A binder for this site on a BolA family protein from Methylotenera faces a mixed chemical problem. The target's strands display oily side chains among acidic and basic ones, and a nearby helix adds a tryptophan and a leucine. A nanobody (VHH) has to cover the nonpolar surface without stranding the charges beside it.

Target sequence: MLSAQQLETYITQNLACDYIKVLGDDGTHFEAVIVSPEFVGKTMIKQHQLVYAALGDRMRAEIHALSMRTLTPEAWLKLQGGN

Starting nanobody: QVQLVESGGGLVQAGGSLRLSCAVSGRSIERLRVGWFRQAPGKEREFVAGIVVFINLTYVADSAKGRFTISRDNAKNSVYLQMDSLKPEDTALYYCAATSDLEAWESWGPDDFDYWGQGTQVTVSS

Predicted structure:
Amino acid sequence: MLSAQQLETYITQNLACDYIKVLGDDGTHFEAVIVSPEFVGKTMIKQHQLVYAALGDRMRAEIHALSMRTLTPEAWLKLQGGN
Amino acid sequence: QVQLVESGGGLVQAGGSLRLSCAVSGRSIERLRVGWFRQAPGKEREFVAGIVVFINLTYVADSAKGRFTISRDNAKNSVYLQMDSLKPEDTALYYCAATSDLEAWESWGPDDFDYWGQGTQVTVSS
């Protein structure tokens, strides 16, 4: 059974992340927030494609549902620092 | 069924402090956005502070900035509102509210929330 920590490990091994948090307490429905400089200048679709590429084929086959929010570091700082 | 129970309200002198608690049952708070709202007699409910729990992302309304702090305790499945430097204008019935919509981080109106507590009264005397 997949864990949130396993997903975080696989993603960070293959994608530079300033921040990552995965919620997956039931082992099948995952929510993720991923902050990466590699997202700069890319559409949301391209950003999500980078995450799935980082997960690889075996991990994608084991994930039933993954909802993700992808952010550049600048966007993440604005969410935290402005208030 | 998600249930919210507020506690910690009371009577306090201006300049004082109170800590409100919102105990959540039926679901992990990590799956929720939780907000505090307040309603004075004859007024509409207004947003006070909110948290996207699993990433600890917080928001505080302008009227409460610098005085109120929202926090979480995942082990107790609870969210807290620390209210400092209280003013008579803070007198109201305080509600916690929650929604499972983790993607709408900008939506802190009363209509955006599915679950509500019964409220706890805060009264600030001059």

Every structure and every effect on binding here is computed by a predictive model, and none is measured. Numbering runs sequentially along each chain, without an antibody numbering scheme. Edited residues always belong to the binder, and each step is made on the best design so far.

## Step 1: Glu30 and Arg31

With serine in place of Glu30 and lysine in place of Arg31, how does binding compare with the starting design?

Prediction: It is much weaker. In CDR1, Glu30 only grazes the target's Lys21 and Leu23. Arg31 lies against the target's Leu23, forms a salt bridge with its Asp25 and hydrogen-bonds to its His29 backbone. The variant cannot be placed reliably. Lysine keeps the charge but lacks arginine's broad hydrogen-bonding group, although either edit could be responsible.

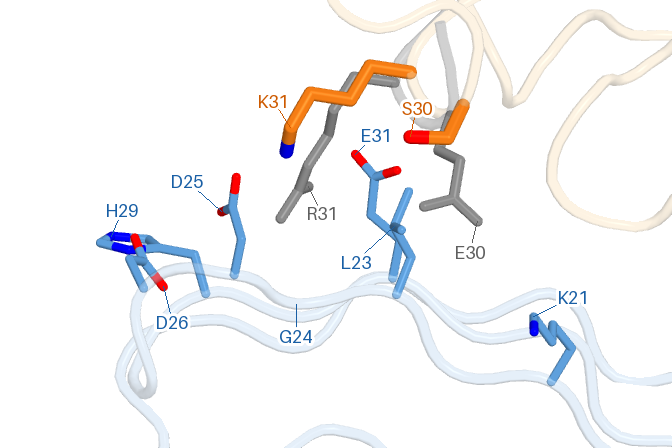
Lysine in place of Arg31 and serine in place of Glu30 near the target's Leu23, Asp25 and His29, with old side chains gray, new ones orange and target residues blue. In every panel, a dashed line is a polar contact in that particular model; some don't hold up in repeat predictions, and the text doesn't count them.

## Step 2: Ile55

Would ordering methionine in place of Ile55 give me a better binder?

Prediction: No, a far worse one. Ile55, in CDR2, nestles among the target's Tyr19, Lys21, Val33 and Trp76. With methionine the model finds no dependable binding mode. Both residues are nonpolar, so a long, flexible chain may simply fit less well than a compact, branched one.

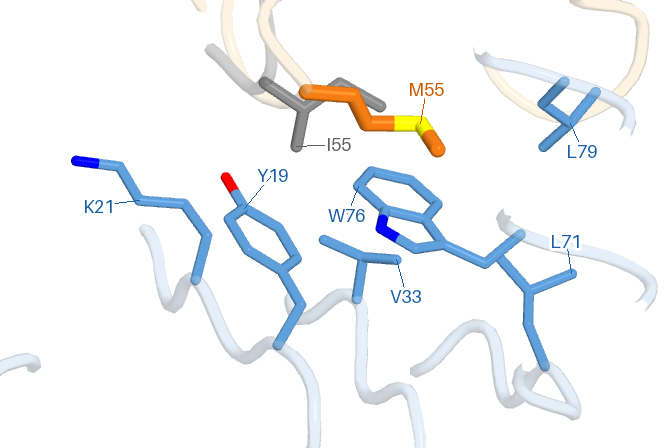
Methionine in place of Ile55, with the target's Tyr19, Lys21, Val33 and Trp76.

## Step 3: Phe54

Does leucine in place of Phe54 increase binding, decrease it or leave it unchanged?

Prediction: It decreases sharply. The CDR2 ring of Phe54 covers the target's Lys21, Leu23 and Val33, and the leucine variant has no trustworthy placement. A flat ring probably spans these strand residues better than a smaller aliphatic group.

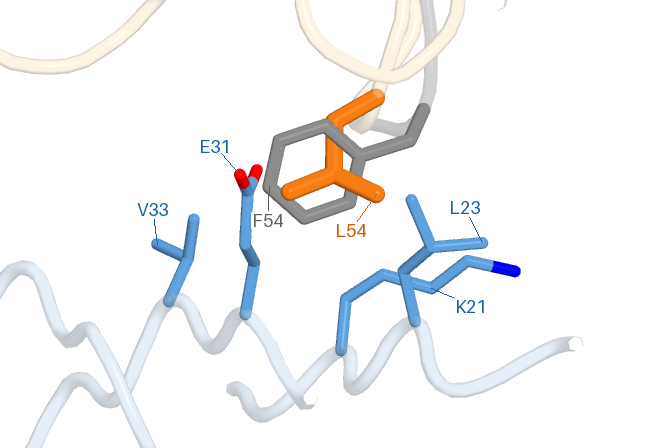
Leucine in place of Phe54, with the target's Lys21, Leu23 and Val33.

## Step 4: Leu57 and Glu103

If I drop the variant with asparagine in place of Leu57 and valine in place of Glu103, do I miss a better binder?

Prediction: No, binding declines steeply. Leu57, in CDR2, rests against the target's Leu79 and Gln80. Glu103, in CDR3, hydrogen-bonds to the target's Ser67 and, through backbone, to its Arg69, but sits near the like charge of its Glu31. The variant's position is uncertain. Removing that repulsion may be outweighed by a polar group facing the helix, but the edits cannot be separated.

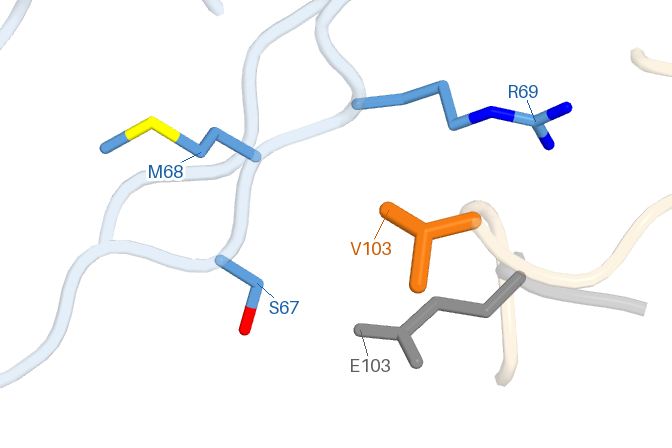
Valine in place of Glu103, with the target's Ser67, Met68 and Arg69.

## Step 5: Phe54

How does a variant with histidine in place of Phe54 bind, compared with the best design so far?

Prediction: Much more weakly. The model no longer settles on a complex. Histidine is flat and aromatic, but smaller and more polar, which plausibly makes it a poor cover for the target's Leu23 and Val33.

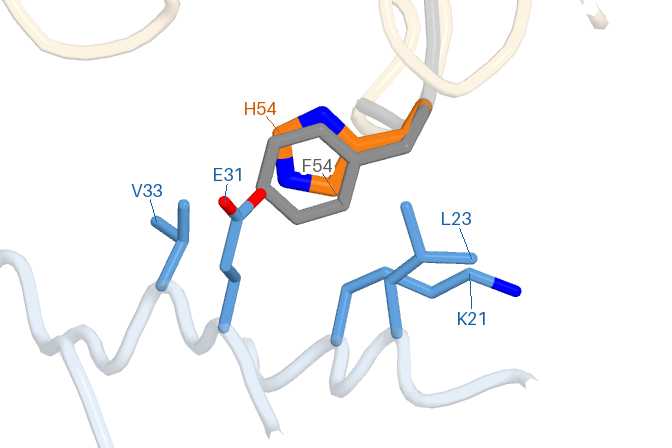
Histidine in place of Phe54, with the target's Lys21, Leu23 and Val33.

## Step 6: Arg31

Would glutamate in place of Arg31 give me a better binder?

Prediction: No, a much poorer one. No reliable arrangement emerges. The edit reverses the charge that pairs with the target's Asp25, so attraction probably becomes repulsion. As a lone edit, it shows that this position matters in its own right.

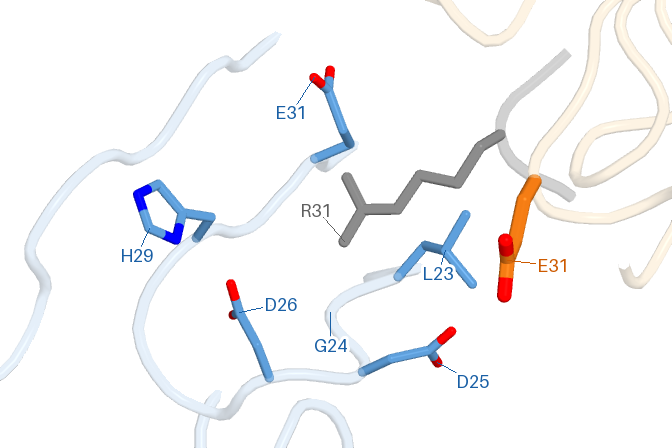
Glutamate in place of Arg31, with the target's Leu23, Asp25, His29 and Glu31.

## Step 7: Arg31 and Ile55

Classify the effect on binding of glycine in place of Arg31 together with threonine in place of Ile55.

Prediction: Decreased. Glycine has no side chain to reach the target's Asp25, while threonine keeps isoleucine's branching but brings a hydroxyl toward the target's Val33. Either could hurt, and the modelled complex is too uncertain to say more.

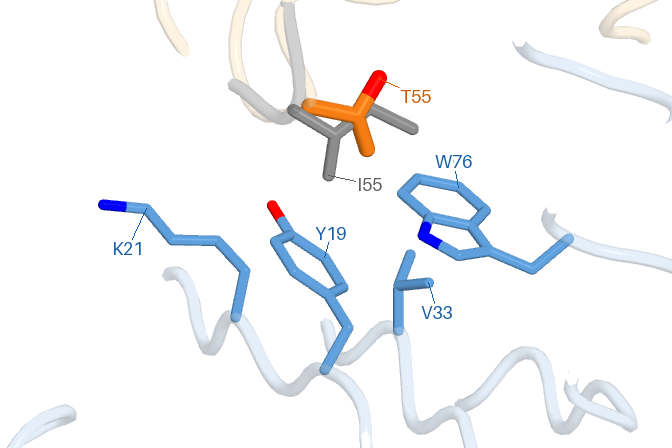
Threonine in place of Ile55, with the variant laid onto the earlier design's pose near the target's Tyr19, Lys21, Val33 and Trp76.

## Step 8: Ile55

Would leaving out glycine in place of Ile55 mean missing a better binder?

Prediction: No, binding declines. The nanobody lacks a well-defined placement. Glycine removes the side chain that meets the target's Tyr19, Lys21, Val33 and Trp76, presumably leaving a gap and loosening the loop.

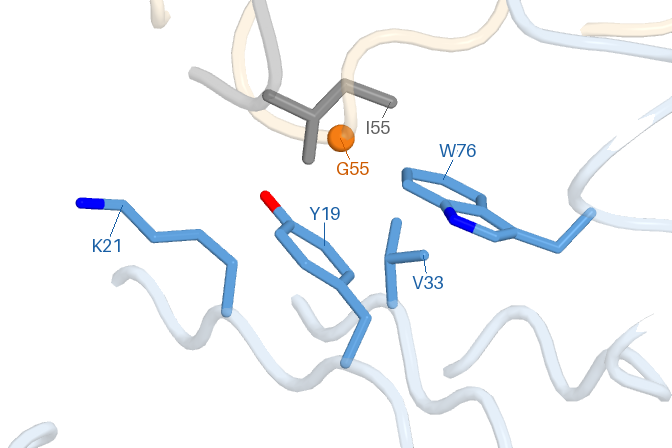
Glycine in place of Ile55, with the target's Tyr19, Lys21, Val33 and Trp76.

## Step 9: Ile55 and Leu102

With phenylalanine in place of Ile55 and glycine in place of Leu102, how does binding compare with the best design so far?

Prediction: It is far weaker. Leu102, in CDR3, leans on the target's Glu31, a side-chain contact glycine cannot make, and phenylalanine may crowd the space isoleucine occupies. With no credible complex to inspect, the blame cannot be divided.

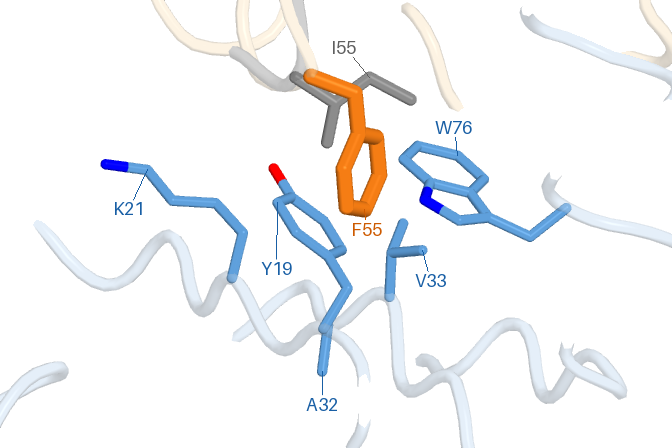
Phenylalanine in place of Ile55, with the variant laid onto the earlier design's pose near the target's Tyr19, Lys21, Val33 and Trp76.

## Step 10: Ile55 and Glu103

Would ordering valine in place of Ile55 with leucine in place of Glu103 give me a better binder?

Prediction: Yes, a better binder. Val55 keeps the target's Tyr19, Lys21 and Val33 but releases its Trp76, which the binder's Leu57 now reaches. Leu103 gives up the hydrogen bond to the target's Ser67, lies along its Ser67, Met68 and Arg69, and retains the backbone hydrogen bond. The binder's Glu106 gains a salt bridge with the target's Arg69.

Trading an acid near the target's Glu31 for nonpolar contact is a plausible benefit, though neither edit is tested alone. Both are carried forward.

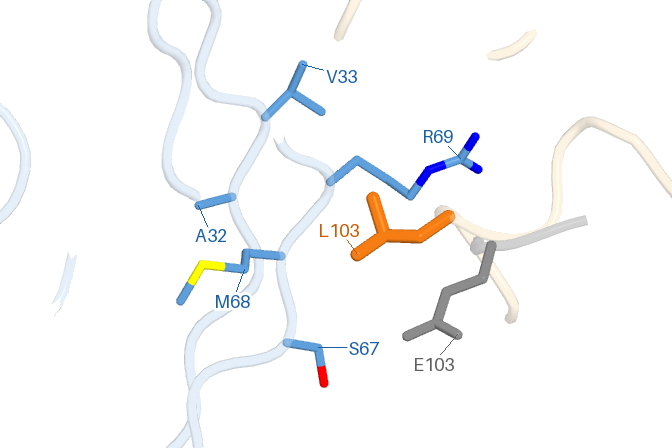
Leucine in place of Glu103, with the target's Ser67, Met68 and Arg69.

## Step 11: Phe54 and Trp105

Do glutamate in place of Phe54 and leucine in place of Trp105 increase binding, decrease it or leave it unchanged?

Prediction: They decrease it greatly. Trp105, in CDR3, spreads over the target's Val33, Arg69, Leu71 and Leu79, while Phe54 covers Val33 and its neighbors. The variant has no convincing fit. Losing both rings probably strips away much of the nonpolar contact, but tryptophan's own share is unknown.

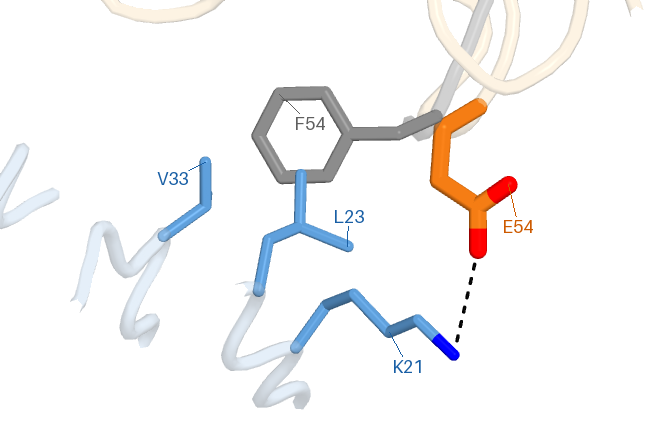
Glutamate in place of Phe54, with the target's Lys21, Leu23 and Val33.

## Step 12: Arg31 and Leu103

If I skip glutamate in place of both Arg31 and Leu103, do I miss a better binder?

Prediction: No, binding falls a long way. In the best design so far, Arg31 forms salt bridges with the target's Asp25 and Glu31, and Leu103 lies along the target's strand at Ser67. The variant cannot be positioned with confidence. Both new acids probably face acidic surface, and the edit at 31 is already damaging alone in step 6.

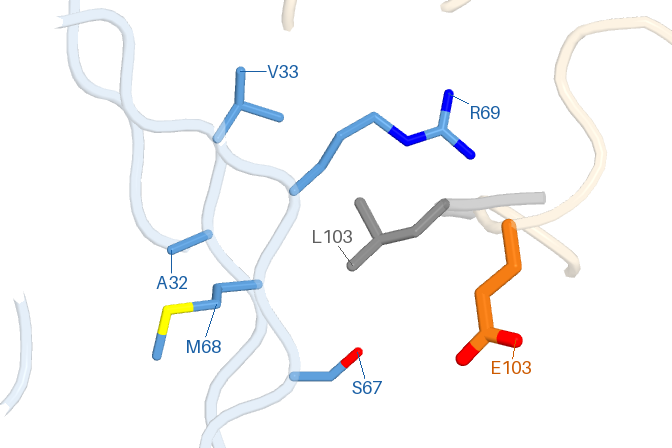
Glutamate in place of Leu103, with the target's Ser67, Met68 and Arg69.

## Step 13: Arg31 and Leu57

How does a variant with serine in place of Arg31 and arginine in place of Leu57 compare with the best design so far?

Prediction: It binds much more weakly. Serine cannot form Arg31's salt bridges, and arginine brings bulk and charge where Leu57 meets the target's Trp76, Leu79 and Gln80. Either might explain why no dependable complex appears.

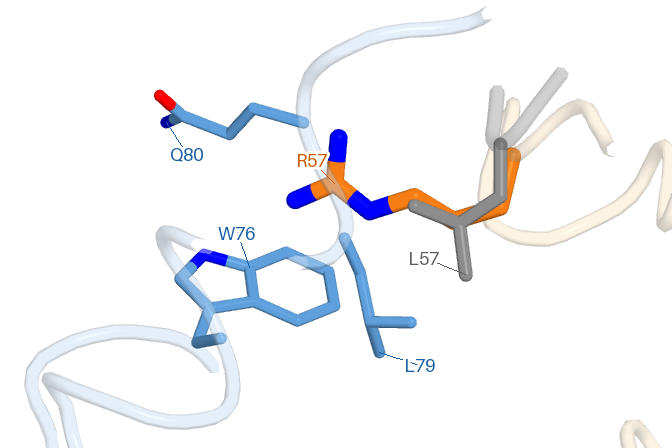
Arginine in place of Leu57, with the target's Trp76, Leu79 and Gln80.

## Step 14: Leu57

Would valine in place of Leu57 give me a better binder?

Prediction: Yes, a better one. Val57 keeps the target's Trp76 and Leu79 and lets go of its Gln80. The binder's Thr58 gains a backbone hydrogen bond to Asn83, the last residue of the target sequence. Leu102 regains contact with the target's Glu31, while Leu103 loses its nonpolar contact with the target's Arg69. A shorter nonpolar side chain may let the target's tail settle against CDR2. The edit is carried forward.

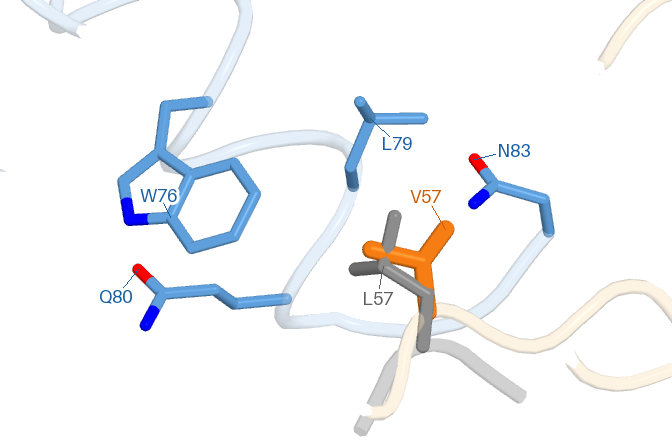
Valine in place of Leu57, with the target's Trp76, Leu79, Gln80 and Asn83.

## Step 15: Tyr59

Classify the effect on binding of isoleucine in place of Tyr59.

Prediction: Decreased. Tyr59, in CDR2, lies against the target's Asn83, whereas isoleucine makes no lasting contact with the target. The longer, flat side chain probably offers the tail a surface that isoleucine cannot.

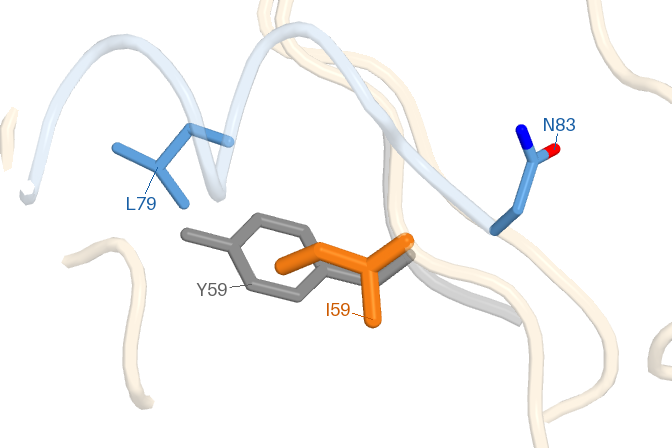
Isoleucine in place of Tyr59, with the target's Leu79 and Asn83.

## Step 16: Val55 and Leu103

Would dropping the variant with isoleucine in place of Val55 and aspartate in place of Leu103 mean missing a better binder?

Prediction: No, binding declines sharply. Ile55 keeps the target's Lys21 and Val33 but misses its Tyr19. Asp103 retains the backbone hydrogen bond and adds a bond to the target's Ser67, but exchanges leucine's contacts with the target's Glu31, Ser67 and Met68 for a like charge beside Glu31. The binder's Arg31 loses its salt bridge to that glutamate, and Val57 loses the target's Leu79. Repulsion is a likely contributor, though the edit at 55 may share the cost.

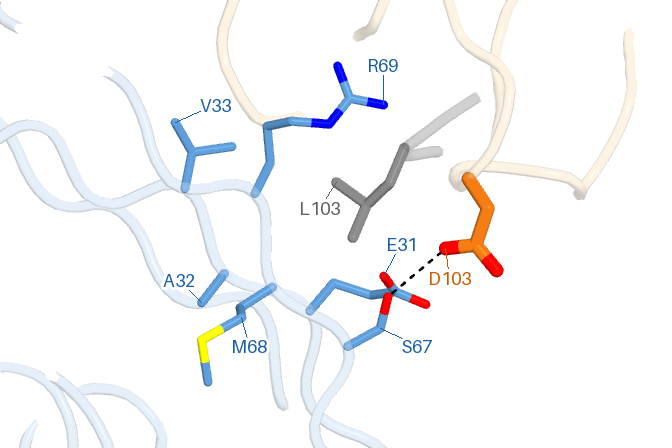
Aspartate in place of Leu103, with the target's Glu31, Ser67, Met68 and Arg69.

## Step 17: Phe54

With tyrosine in place of Phe54, how does binding compare with the best design so far?

Prediction: It is weaker. Tyrosine touches the same target residues, Lys21, Leu23 and Val33, so the contacts do not explain the loss. The added hydroxyl may be costly to accommodate.

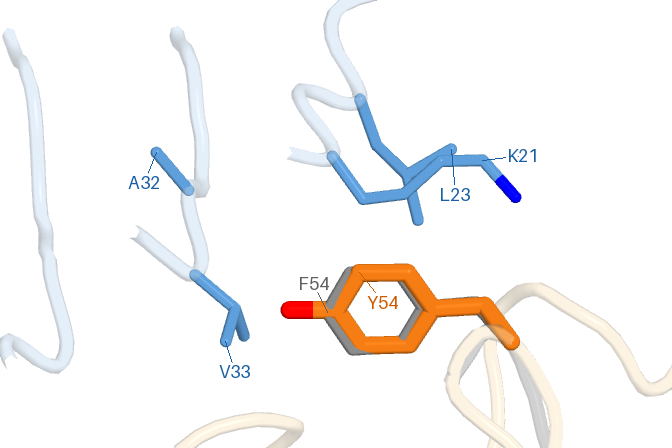
Tyrosine in place of Phe54, with the target's Lys21, Leu23 and Val33.

## Step 18: Val55

Would ordering lysine in place of Val55 give me a better binder?

Prediction: No, a far worse one. Val55 fits against the target's Tyr19, Lys21 and Val33, and with lysine the placement becomes unreliable. A long, positive side chain probably suits neither the snug nonpolar space nor the charge of the target's Lys21.

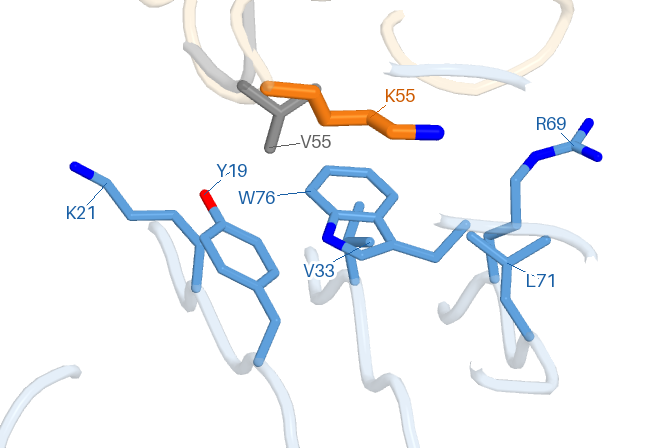
Lysine in place of Val55, with the variant laid onto the earlier design's pose near the target's Tyr19, Lys21, Val33 and Arg69.

## Step 19: Phe54

Does isoleucine in place of Phe54 increase binding, decrease it or leave it unchanged?

Prediction: It decreases. Isoleucine still meets the target's Lys21 and Leu23 but no longer reaches its Val33. The binder's Val55 trades the target's Lys21 for Trp76, and Arg31 loses its salt bridge with the target's Glu31. As with leucine, nonpolar character without the ring's reach seems insufficient.

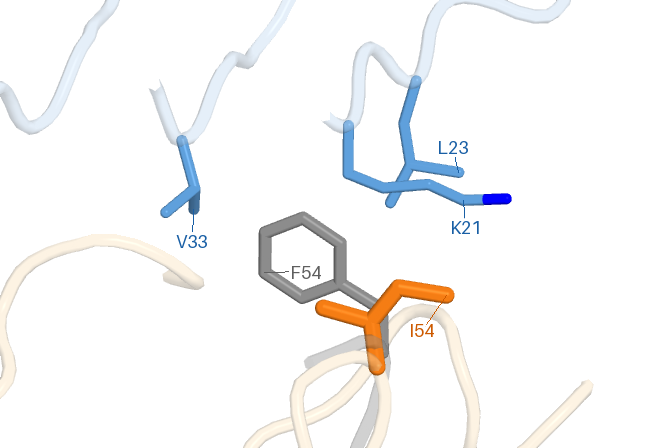
Isoleucine in place of Phe54, with the target's Lys21, Leu23 and Val33.

## What the target asks of a binder

The best design overall comes from step 14 and carries valine in place of Ile55, valine in place of Leu57 and leucine in place of Glu103. It is predicted to bind far better than the start, with a confidently modelled interface.

Final nanobody: QVQLVESGGGLVQAGGSLRLSCAVSGRSIERLRVGWFRQAPGKEREFVAGIVVFVNVTYVADSAKGRFTISRDNAKNSVYLQMDSLKPEDTALYYCAATSDLLAWESWGPDDFDYWGQGTQVTVSS

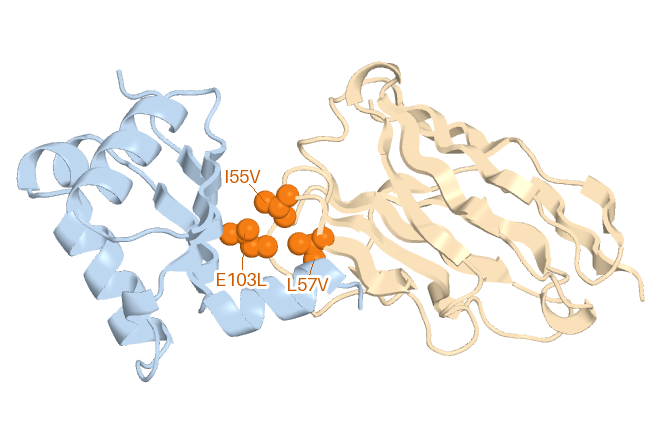
The whole final complex, with the target pale blue, the binder pale orange and the side chains that differ from the start as orange spheres.

The predictions favor a nonpolar center around the target's Val33. Binder position 54 does best with phenylalanine, ahead of smaller aliphatic residues and more polar rings. Position 55 suits a compact, branched hydrophobe, with valine in the best design, and valine outperforms leucine at 57 against the target's helix. Trp105 spans the target's Val33, Arg69 and Leu79, although its importance is never isolated.

Around that center, the predictions favor arginine at 31, finally paired with the target's Glu31, and tyrosine at 59 beside the target's Asn83. The best design also has Leu102 and Leu103 against the target's Glu31, Glu106 paired with its Arg69, and hydrogen bonds from Thr58 and framework Lys65 to its Asn83.

The predictions argue against an acid at 31, and against glycine or long, flexible side chains at 55. On the less direct evidence of paired edits, they also disfavor an acid at 103 and polar or charged residues at 57.